# Reshaping a nanobody against a bacterial antioxidant-family protein

The target is an *Actinobacillus delphinicola* protein of the alkyl hydroperoxide reductase/thiol-specific antioxidant/Mal allergen family. The site spans helices, strands and their connecting loops, and the binder is a 117-residue nanobody.

Target sequence: MVIGQDAPPVAVYDINGNQLTLDAFKGHPFLINFWSQNCGMCIVELRKFAAFHDKYPQPLRILAVNIDGQSDKLKKFLAKENYPFSVGIDQIKITAGRYNLVGTPTTYYADKNGKIQAKFESIIPDEELEKLFKG

Starting nanobody: EVQLVESGGGLVQPGGSLRLSCVGSGRTLSSYIVGWYRQAPGQEPEFLARIFNQGPTKYADSVKGRFTISRDLAKSTVYLQMDYLKPEDTAVYYCNARNLPRGYNAWGQGTQVTVSS

Modelled complex:
């Protein structure tokens, strides 16, 4: 992934089977986060994203891409967590492949023009996340 | 797009109760996550409570146990029941409806709550 390149298209569906794309984020900066239910640090980060999302009147757009695939376990987990941002499921890992994913958590920041401007291969530090939410 | 109107604010004595209403235009509040925020003069907005379209709720620690969010989908209305009110609860209360995957983040105009003897 090269800084300044277009964010690769996503091929994900939400827990209810609706397709998600990056079109809804057009004109806004956003995060694309890759996570697994079996990744404890991923869950810590998602809960932090939710807290920041609540804190800000104009929250940063977030797409949290699950790489485990749809299951009853995942459905129950998401119903319990109630994240206020978008969660997509990369059932056959097409999106993970387009992003050359090697581990989780991994998060990309894209600007309002959909250009990748940062990559985080671990939990984003609070001070950095605050800067991203403030814009 | 949804338009939101809050009502039910007013003057109440400490220890009293108020119920705020947030009415959405149209019948599609079910596709939105609805929350309540408040802002006192010179303060940053404070998240209070959120109700998800499937019914689960979330509360800020500052109001947990005292405030209850609920909804009536038939009336396109979300409520905030506020009990055991304190002077520090004095603020303008705002309703918010979010569907950020579809690019929507709507705010009402606010309703004033004043807790004073």
């Amino acid at each position: 992934m090269v800084i300044g390149q277009d964010a690769p298209p996503v091929a994900v569906y939400d827990i209810n089977g609706n397709q998600l794309t990056l079109d809804a984020f057009k004109g806004h900066p956003f995060l694309i986060n890759f996570w697994s239910q079996n990744c404890g640090m991923c869950i810590v980060e998602l809960r932090k994203f939710a807290a920041f999302h609540d804190k800000y009147p104009q929250p940063l757009r977030i797409l949290a891409v699950n790489i485990d695939g749809q299951s009853d376990k995942l459905k129950k987990f998401l119903a319990k967590e109630n994240y206020p941002f978008s969660v997509g499921i990369d059932q056959i890992k097409i999106t993970a492949g387009r992003y050359n994913l090697v581990g989780t958590p991994t998060t990309y920041y894209a600007d309002k023009n959909g250009k990748i401007q940062a990559k985080f291969e671990s939990i984003i530090p609070d001070e950095e996340l605050e800067k991203l939410f403030k814009g | 797009e949804v338009q939101l109107v809050e009502s039910g604010g007013g003057l109440v004595q400490p220890g009293g109760s108020l119920r705020l209403s947030c009415v959405g235009s149209g019948r599609t509040l079910s596709s939105y996550i609805v929350g309540w925020y408040r802002q006192a003069p010179g303060q940053e907005p404070e998240f209070l409570a959120r109700i998800f379209n499937q019914g689960p709720t979330k509360y800020a620690d500052s109001v947990k146990g005292r405030f209850t969010i609920s909804r009536d989908l038939a009336k396109s209305t979300v409520y905030l029941q506020m009990d055991y009110l304190k002077p520090e609860d004095t603020a303008v209360y705002y309703c918010n409806a979010r569907n950020l995957p579809r690019g929507y983040n709507a705010w009402g105009q606010g309703t004033q709550v004043t807790v004073s003897s």

Every structure and binding effect here comes from a computer's assessment of a predicted interface, not from measurement. Residues are numbered sequentially along each chain, without an antibody numbering scheme. Each candidate is built on the current lead, the best design so far.

## Valine for Pro56, glycine for Arg98

The first candidate has valine in place of Pro56 and glycine in place of Arg98. The proline, in the CDR2 loop, rests against target Asn82. The arginine, in CDR3, hydrogen-bonds to target His53, Tyr56 and Pro57.

Following these substitutions, the nanobody is predicted to bind far more weakly, and no reliable pose emerges. Losing arginine's bonds may contribute, but either change could be responsible.

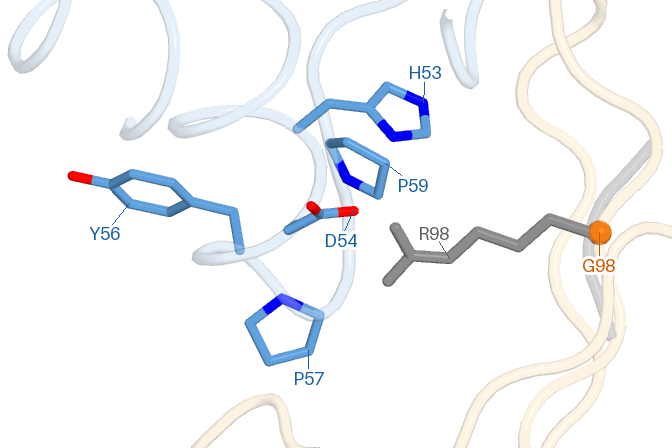
Glycine in place of Arg98, overlaid on the earlier pose, with the old side chain gray, the new residue orange and target His53, Tyr56 and Pro57 blue. Only one of the repeated predictions is pictured each time, with dashes for its possible hydrogen bonds; only those that persist from model to model count as bonds in the text.

## Proline for Phe52, histidine for Arg98, serine for Gly103

Here proline replaces Phe52, which lies against target Asn82 and Pro84. Histidine replaces Arg98 beside target His53, and serine replaces Gly103, which grazes target Ala24 and Arg61.

The trio yields a binder expected to grip far less firmly than the current lead. Its placement is uncertain, though proline may distort the CDR2 backbone.

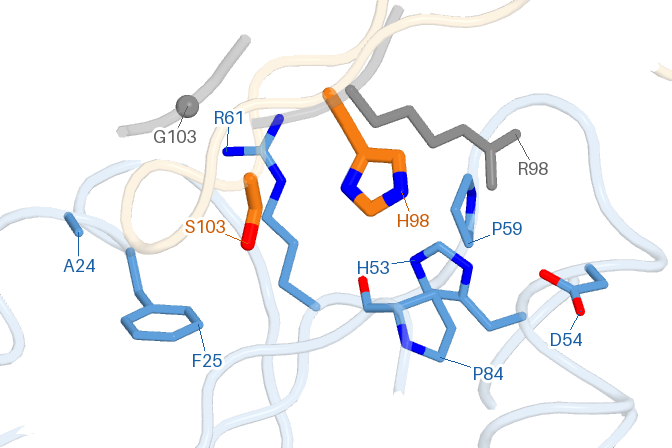
Histidine at 98 and serine at 103, with target Ala24, His53 and Arg61.

## Glutamine for Gly103

Glutamine in place of Gly103 adds a side chain where CDR3 only brushes target Ala24 and Arg61.

Against the current lead, modelled binding is stronger, and this candidate takes over. Gln103 nestles against target Ala24, Phe25 and Arg61, hydrogen-bonding to Ser86 and, through its backbone, to Arg61. Binder Leu100 gains contacts with target Pro84, Phe85 and Ser86, while binder Arg98 loses some bonds. Glutamine probably suits this mixed surface by offering both a carbon stem and a polar tip.

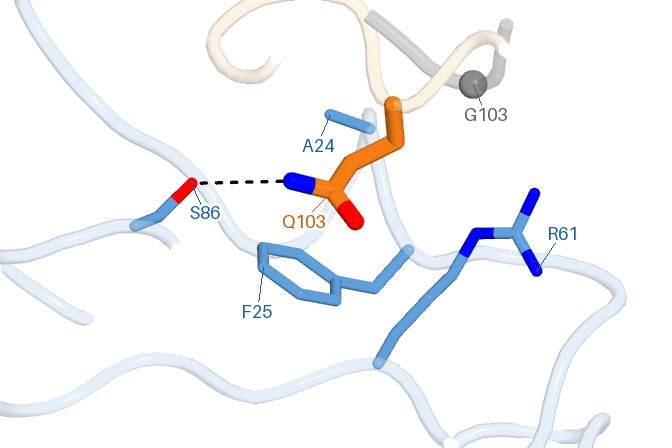
Glutamine in place of Gly103, with target Ala24, Phe25, Arg61 and Ser86.

## Asparagine for Lys58 and Leu100

Asparagine goes in place of both Lys58, which forms a salt bridge with target Asp54, and Leu100, which covers target Pro84 and Phe85.

After these changes, predicted binding is far weaker, with no dependable pose. A shorter, polar residue may cover that hydrophobic patch poorly, although the lost charge could also matter.

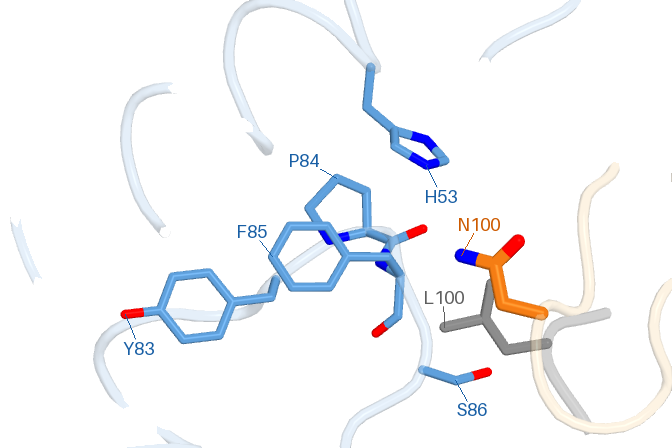
Asparagine in place of Leu100, overlaid on the earlier pose, with target Pro84, Phe85 and Ser86.

## Alanine for Phe52, serine for Pro56

This candidate puts alanine in place of Phe52 and serine in place of Pro56. Both old residues touch target Asn82, and the phenylalanine also meets Pro84.

The pair gives a far firmer predicted grip and becomes the current lead. Ala52 hardly reaches the target, but Ser56 hydrogen-bonds to target Asn82 and the backbone of Ala79. Binder Arg50 also gains bonds to Asn82, while binder Lys58 loses its salt bridge. Less bulk and a new hydroxyl plausibly let this polar network form.

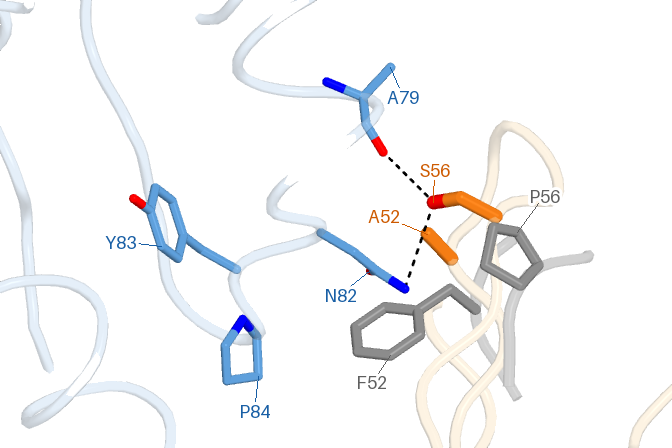
Serine at 56 and alanine at 52, with target Ala79, Asn82 and Pro84.

## Serine for Arg50, aspartate for Asn53, asparagine for Thr57

Serine replaces Arg50, which links target Asp54 and Asn82. Aspartate in place of Asn53 and asparagine in place of Thr57 alter glancing contacts with target Asn16 and Asn82, respectively.

Compared with the current lead, computed binding is far weaker and the pose unresolved. A likely cause is that serine has neither arginine's reach nor its charge.

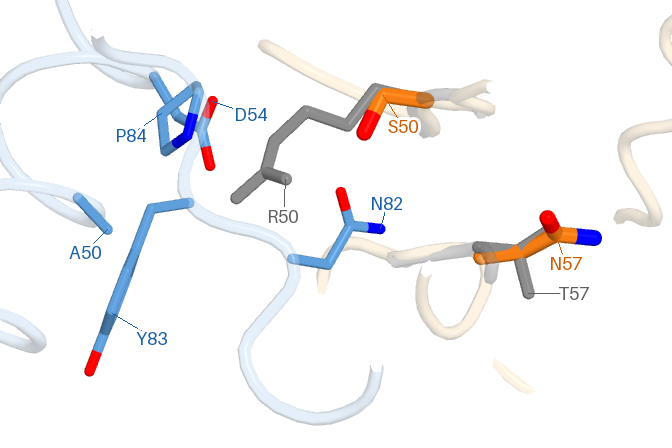
Serine at 50 and asparagine at 57, overlaid on the earlier pose, with target Asp54 and Asn82.

## Asparagine for Ile33, isoleucine for Ala52, valine for Asn53

Asparagine goes in place of CDR1's Ile33, which leans on target Pro84. Isoleucine replaces Ala52 and valine replaces Asn53, residues that skim target Asn82 and Asn16, respectively.

With these substitutions, the nanobody is predicted to bind more strongly, and all three are kept. Ile52 presses against target Asn82, while Asn33 and Val53 make little contact. Binder Gln54, Ser56 and Lys58 gain packing against target Ile15, Ala79 and Asn82, respectively, suggesting a snugger CDR2.

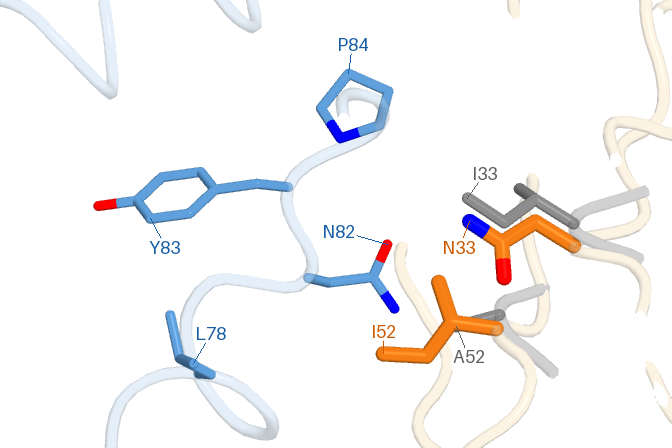
Asparagine at 33 and isoleucine at 52, with target Asn82, Tyr83 and Pro84.

## Lysine for Arg50

Lysine in place of Arg50 changes the residue that pairs with target Asp54, hydrogen-bonds to Asn82 and rests on Pro84.

This yields a binder modelled to hold far less firmly than the current lead. Lysine keeps the salt bridge but not the Asn82 bonds, and binder Ser56 loses target Ala79. Charge alone seems insufficient: arginine's branched tip can engage several partners at once.

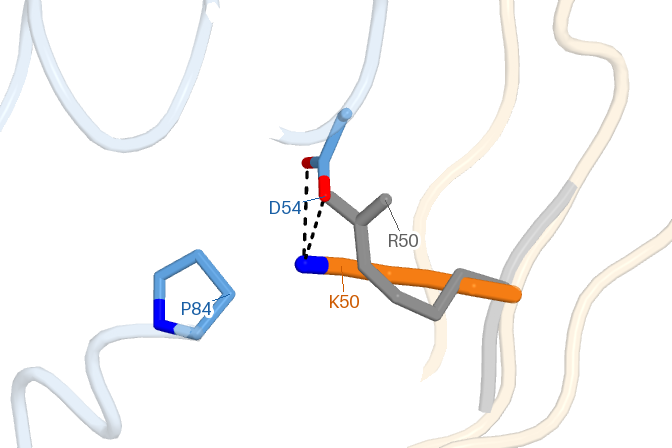
Lysine in place of Arg50, with the old binder overlaid on the new pose beside target Asp54 and Pro84.

## Histidine for Asn33, glutamate for Arg98

Histidine replaces Asn33, which grazes target Tyr83, and glutamate replaces Arg98, which lies along target His53 and Pro59.

Relative to the current lead, predicted binding is weaker. His33 meets target Pro84, but Glu98 only skims His53 and Pro84 on the target. The contacts do not reveal which change is costly.

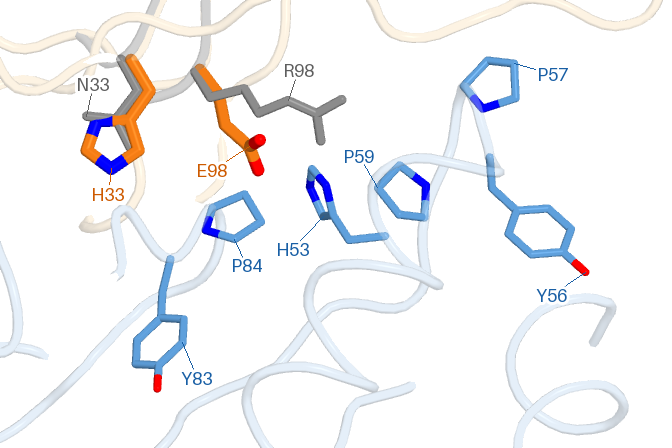
Glutamate at 98 and histidine at 33, with target His53, Pro59 and Pro84.

## Histidine for Arg98, glutamate for Gln103

Histidine goes in place of Arg98, beside target His53 and Pro59. Glutamate replaces Gln103, which bonds to target Arg61 and Ser86.

Following this pair, the nanobody is expected to bind more weakly. His98 makes scant contact, and Glu103 keeps its packing and Ser86 bond but loses the backbone bond to Arg61. No salt bridge appears, so the new charge may bring little compensation.

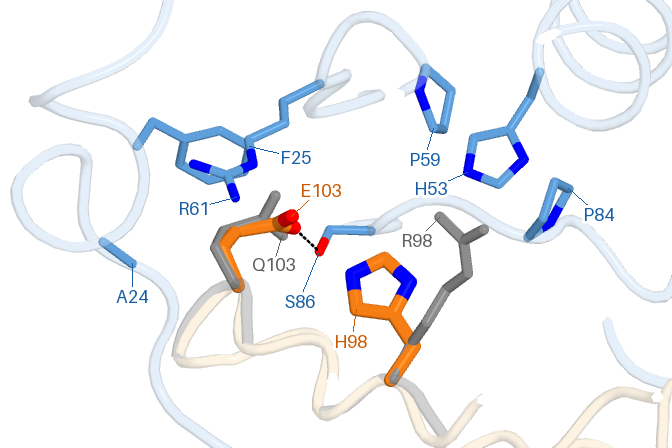
Glutamate at 103 and histidine at 98, with target His53, Arg61 and Ser86.

## Tyrosine for Arg102, leucine for Gln103

Tyrosine replaces Arg102, which brushes target Ala24. Leucine replaces Gln103 amid target Ala24, Phe25, Arg61 and Ser86.

The resulting binder has a far looser computed grip. Tyr102 settles against Ala24, but Leu103 retains only packing with Arg61. Leucine's side chain cannot hydrogen-bond, which probably explains part of the loss.

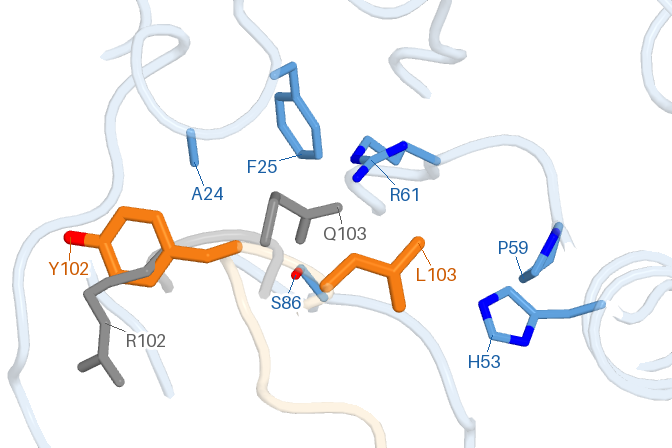
Leucine at 103 and tyrosine at 102, with target Ala24, Phe25, Arg61 and Ser86.

## Leucine for Gln54, serine for Arg98

Leucine goes in place of Gln54, which touches target Ile15 and Asn16, and serine in place of Arg98, which touches target His53 and Pro59.

Against the current lead, predicted binding is stronger, and both substitutions carry forward. Leu54 fits against target Ile15, Leu78 and Ala79, while Ser98 has no consistent partner. Covering that hydrophobic patch is the likely gain, and Arg98 appears dispensable in this setting.

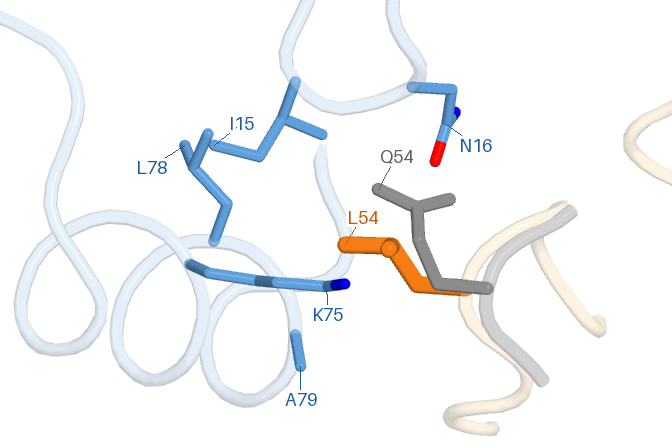
Leucine in place of Gln54, with target Ile15, Leu78 and Ala79.

## Leucine for Arg50, threonine for Asn105

Leucine replaces Arg50, the partner of target Asp54 and Asn82. Threonine replaces Asn105, which scarcely reaches target Arg61.

After these substitutions, modelled binding is far weaker, without a trustworthy pose. Leucine is the likelier culprit, since it cannot reproduce arginine's polar bonds.

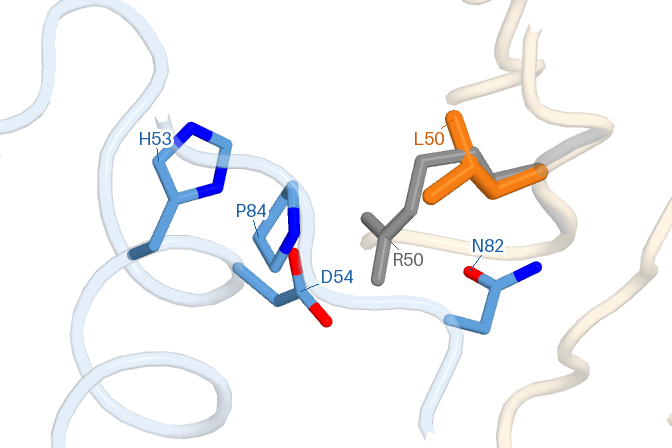
Leucine in place of Arg50, overlaid on the earlier pose, with target Asp54 and Asn82.

## Aspartate for Asn33, valine for Leu54

Aspartate replaces Asn33, at the fringe of target Tyr83 and Pro84. Valine replaces Leu54 on target Ile15, Leu78 and Ala79.

This produces a binder predicted to grip far less firmly, with no clear placement. Valine may be too short for the patch, or aspartate's charge may be unwelcome.

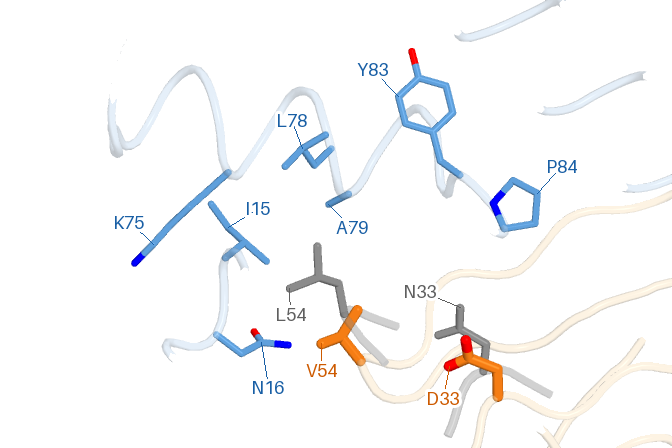
Valine at 54 and aspartate at 33, with target Ile15, Leu78 and Tyr83.

## Asparagine for Arg50

Asparagine in place of Arg50 is the sole change, at the contact with target Asp54, Asn82 and Pro84.

Beside the current lead, computed binding is far weaker and the pose uncertain. Asparagine can hydrogen-bond, but it is uncharged and presumably too short to link these partners.

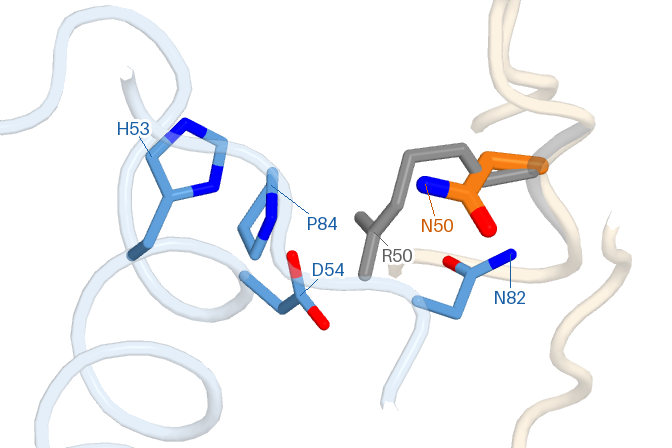
Asparagine in place of Arg50, overlaid on the earlier pose, with target Asp54, Asn82 and Pro84.

## Glycine for Val53, phenylalanine for Leu54, glutamine for Lys58

Glycine replaces Val53, which grazes target Asn16, and phenylalanine replaces Leu54 on the hydrophobic patch. Glutamine replaces Lys58, which touches target Asn82 and again pairs with target Asp54.

Following these changes, the nanobody is predicted to bind far more weakly and cannot be placed reliably. A floppier loop, an oversized ring or the missing charge could each contribute.

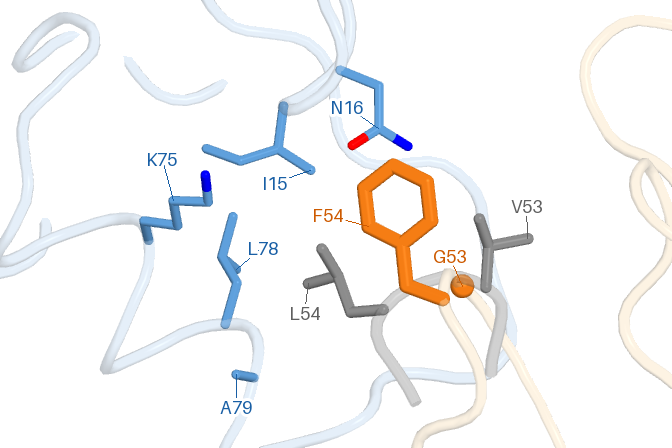
Phenylalanine at 54 and glycine at 53, with target Ile15, Asn16, Leu78 and Ala79.

## What this target wants from a binder

The best design is the candidate that introduces Leu54 and Ser98. It also carries Asn33, Ile52, Val53, Ser56 and Gln103, and is predicted to bind far more strongly than the start, with a confidently modelled interface.

Final sequence: EVQLVESGGGLVQPGGSLRLSCVGSGRTLSSYNVGWYRQAPGQEPEFLARIIVLGSTKYADSVKGRFTISRDLAKSTVYLQMDYLKPEDTAVYYCNASNLPRQYNAWGQGTQVTVSS

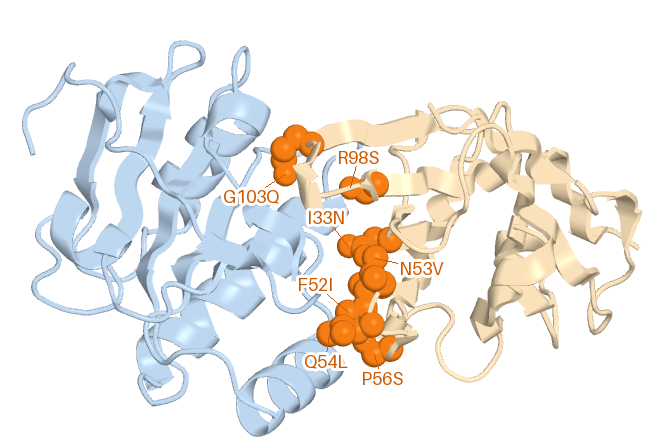
The final complex, with the target pale blue, the binder pale orange and side chains that differ from the start as orange spheres.

In CDR2, the predictions favor arginine at 50 to link target Asp54 and Asn82. Around it, they favor a small hydrogen-bonding serine at 56, isoleucine at 52 against Asn82, and a positive lysine at 58 near Asp54. Leucine at 54 suits the target's hydrophobic Ile15, Leu78 and Ala79.

In CDR3, they favor leucine at 100 over target Pro84 and Phe85, and neutral, polar glutamine at 103 for target Arg61 and Ser86. Binder Pro101 covers target Asn18 and Leu20. From the framework, Phe47 meets target Asp54, while Pro45 and Trp107 meet target Pro57, though none of these residues is varied.

The clearest thing to avoid is replacing Arg50, even with lysine. The predictions also disfavor valine or phenylalanine at binder position 54, asparagine at 100, and glutamate or leucine at 103, with less certainty because each comes alongside other substitutions.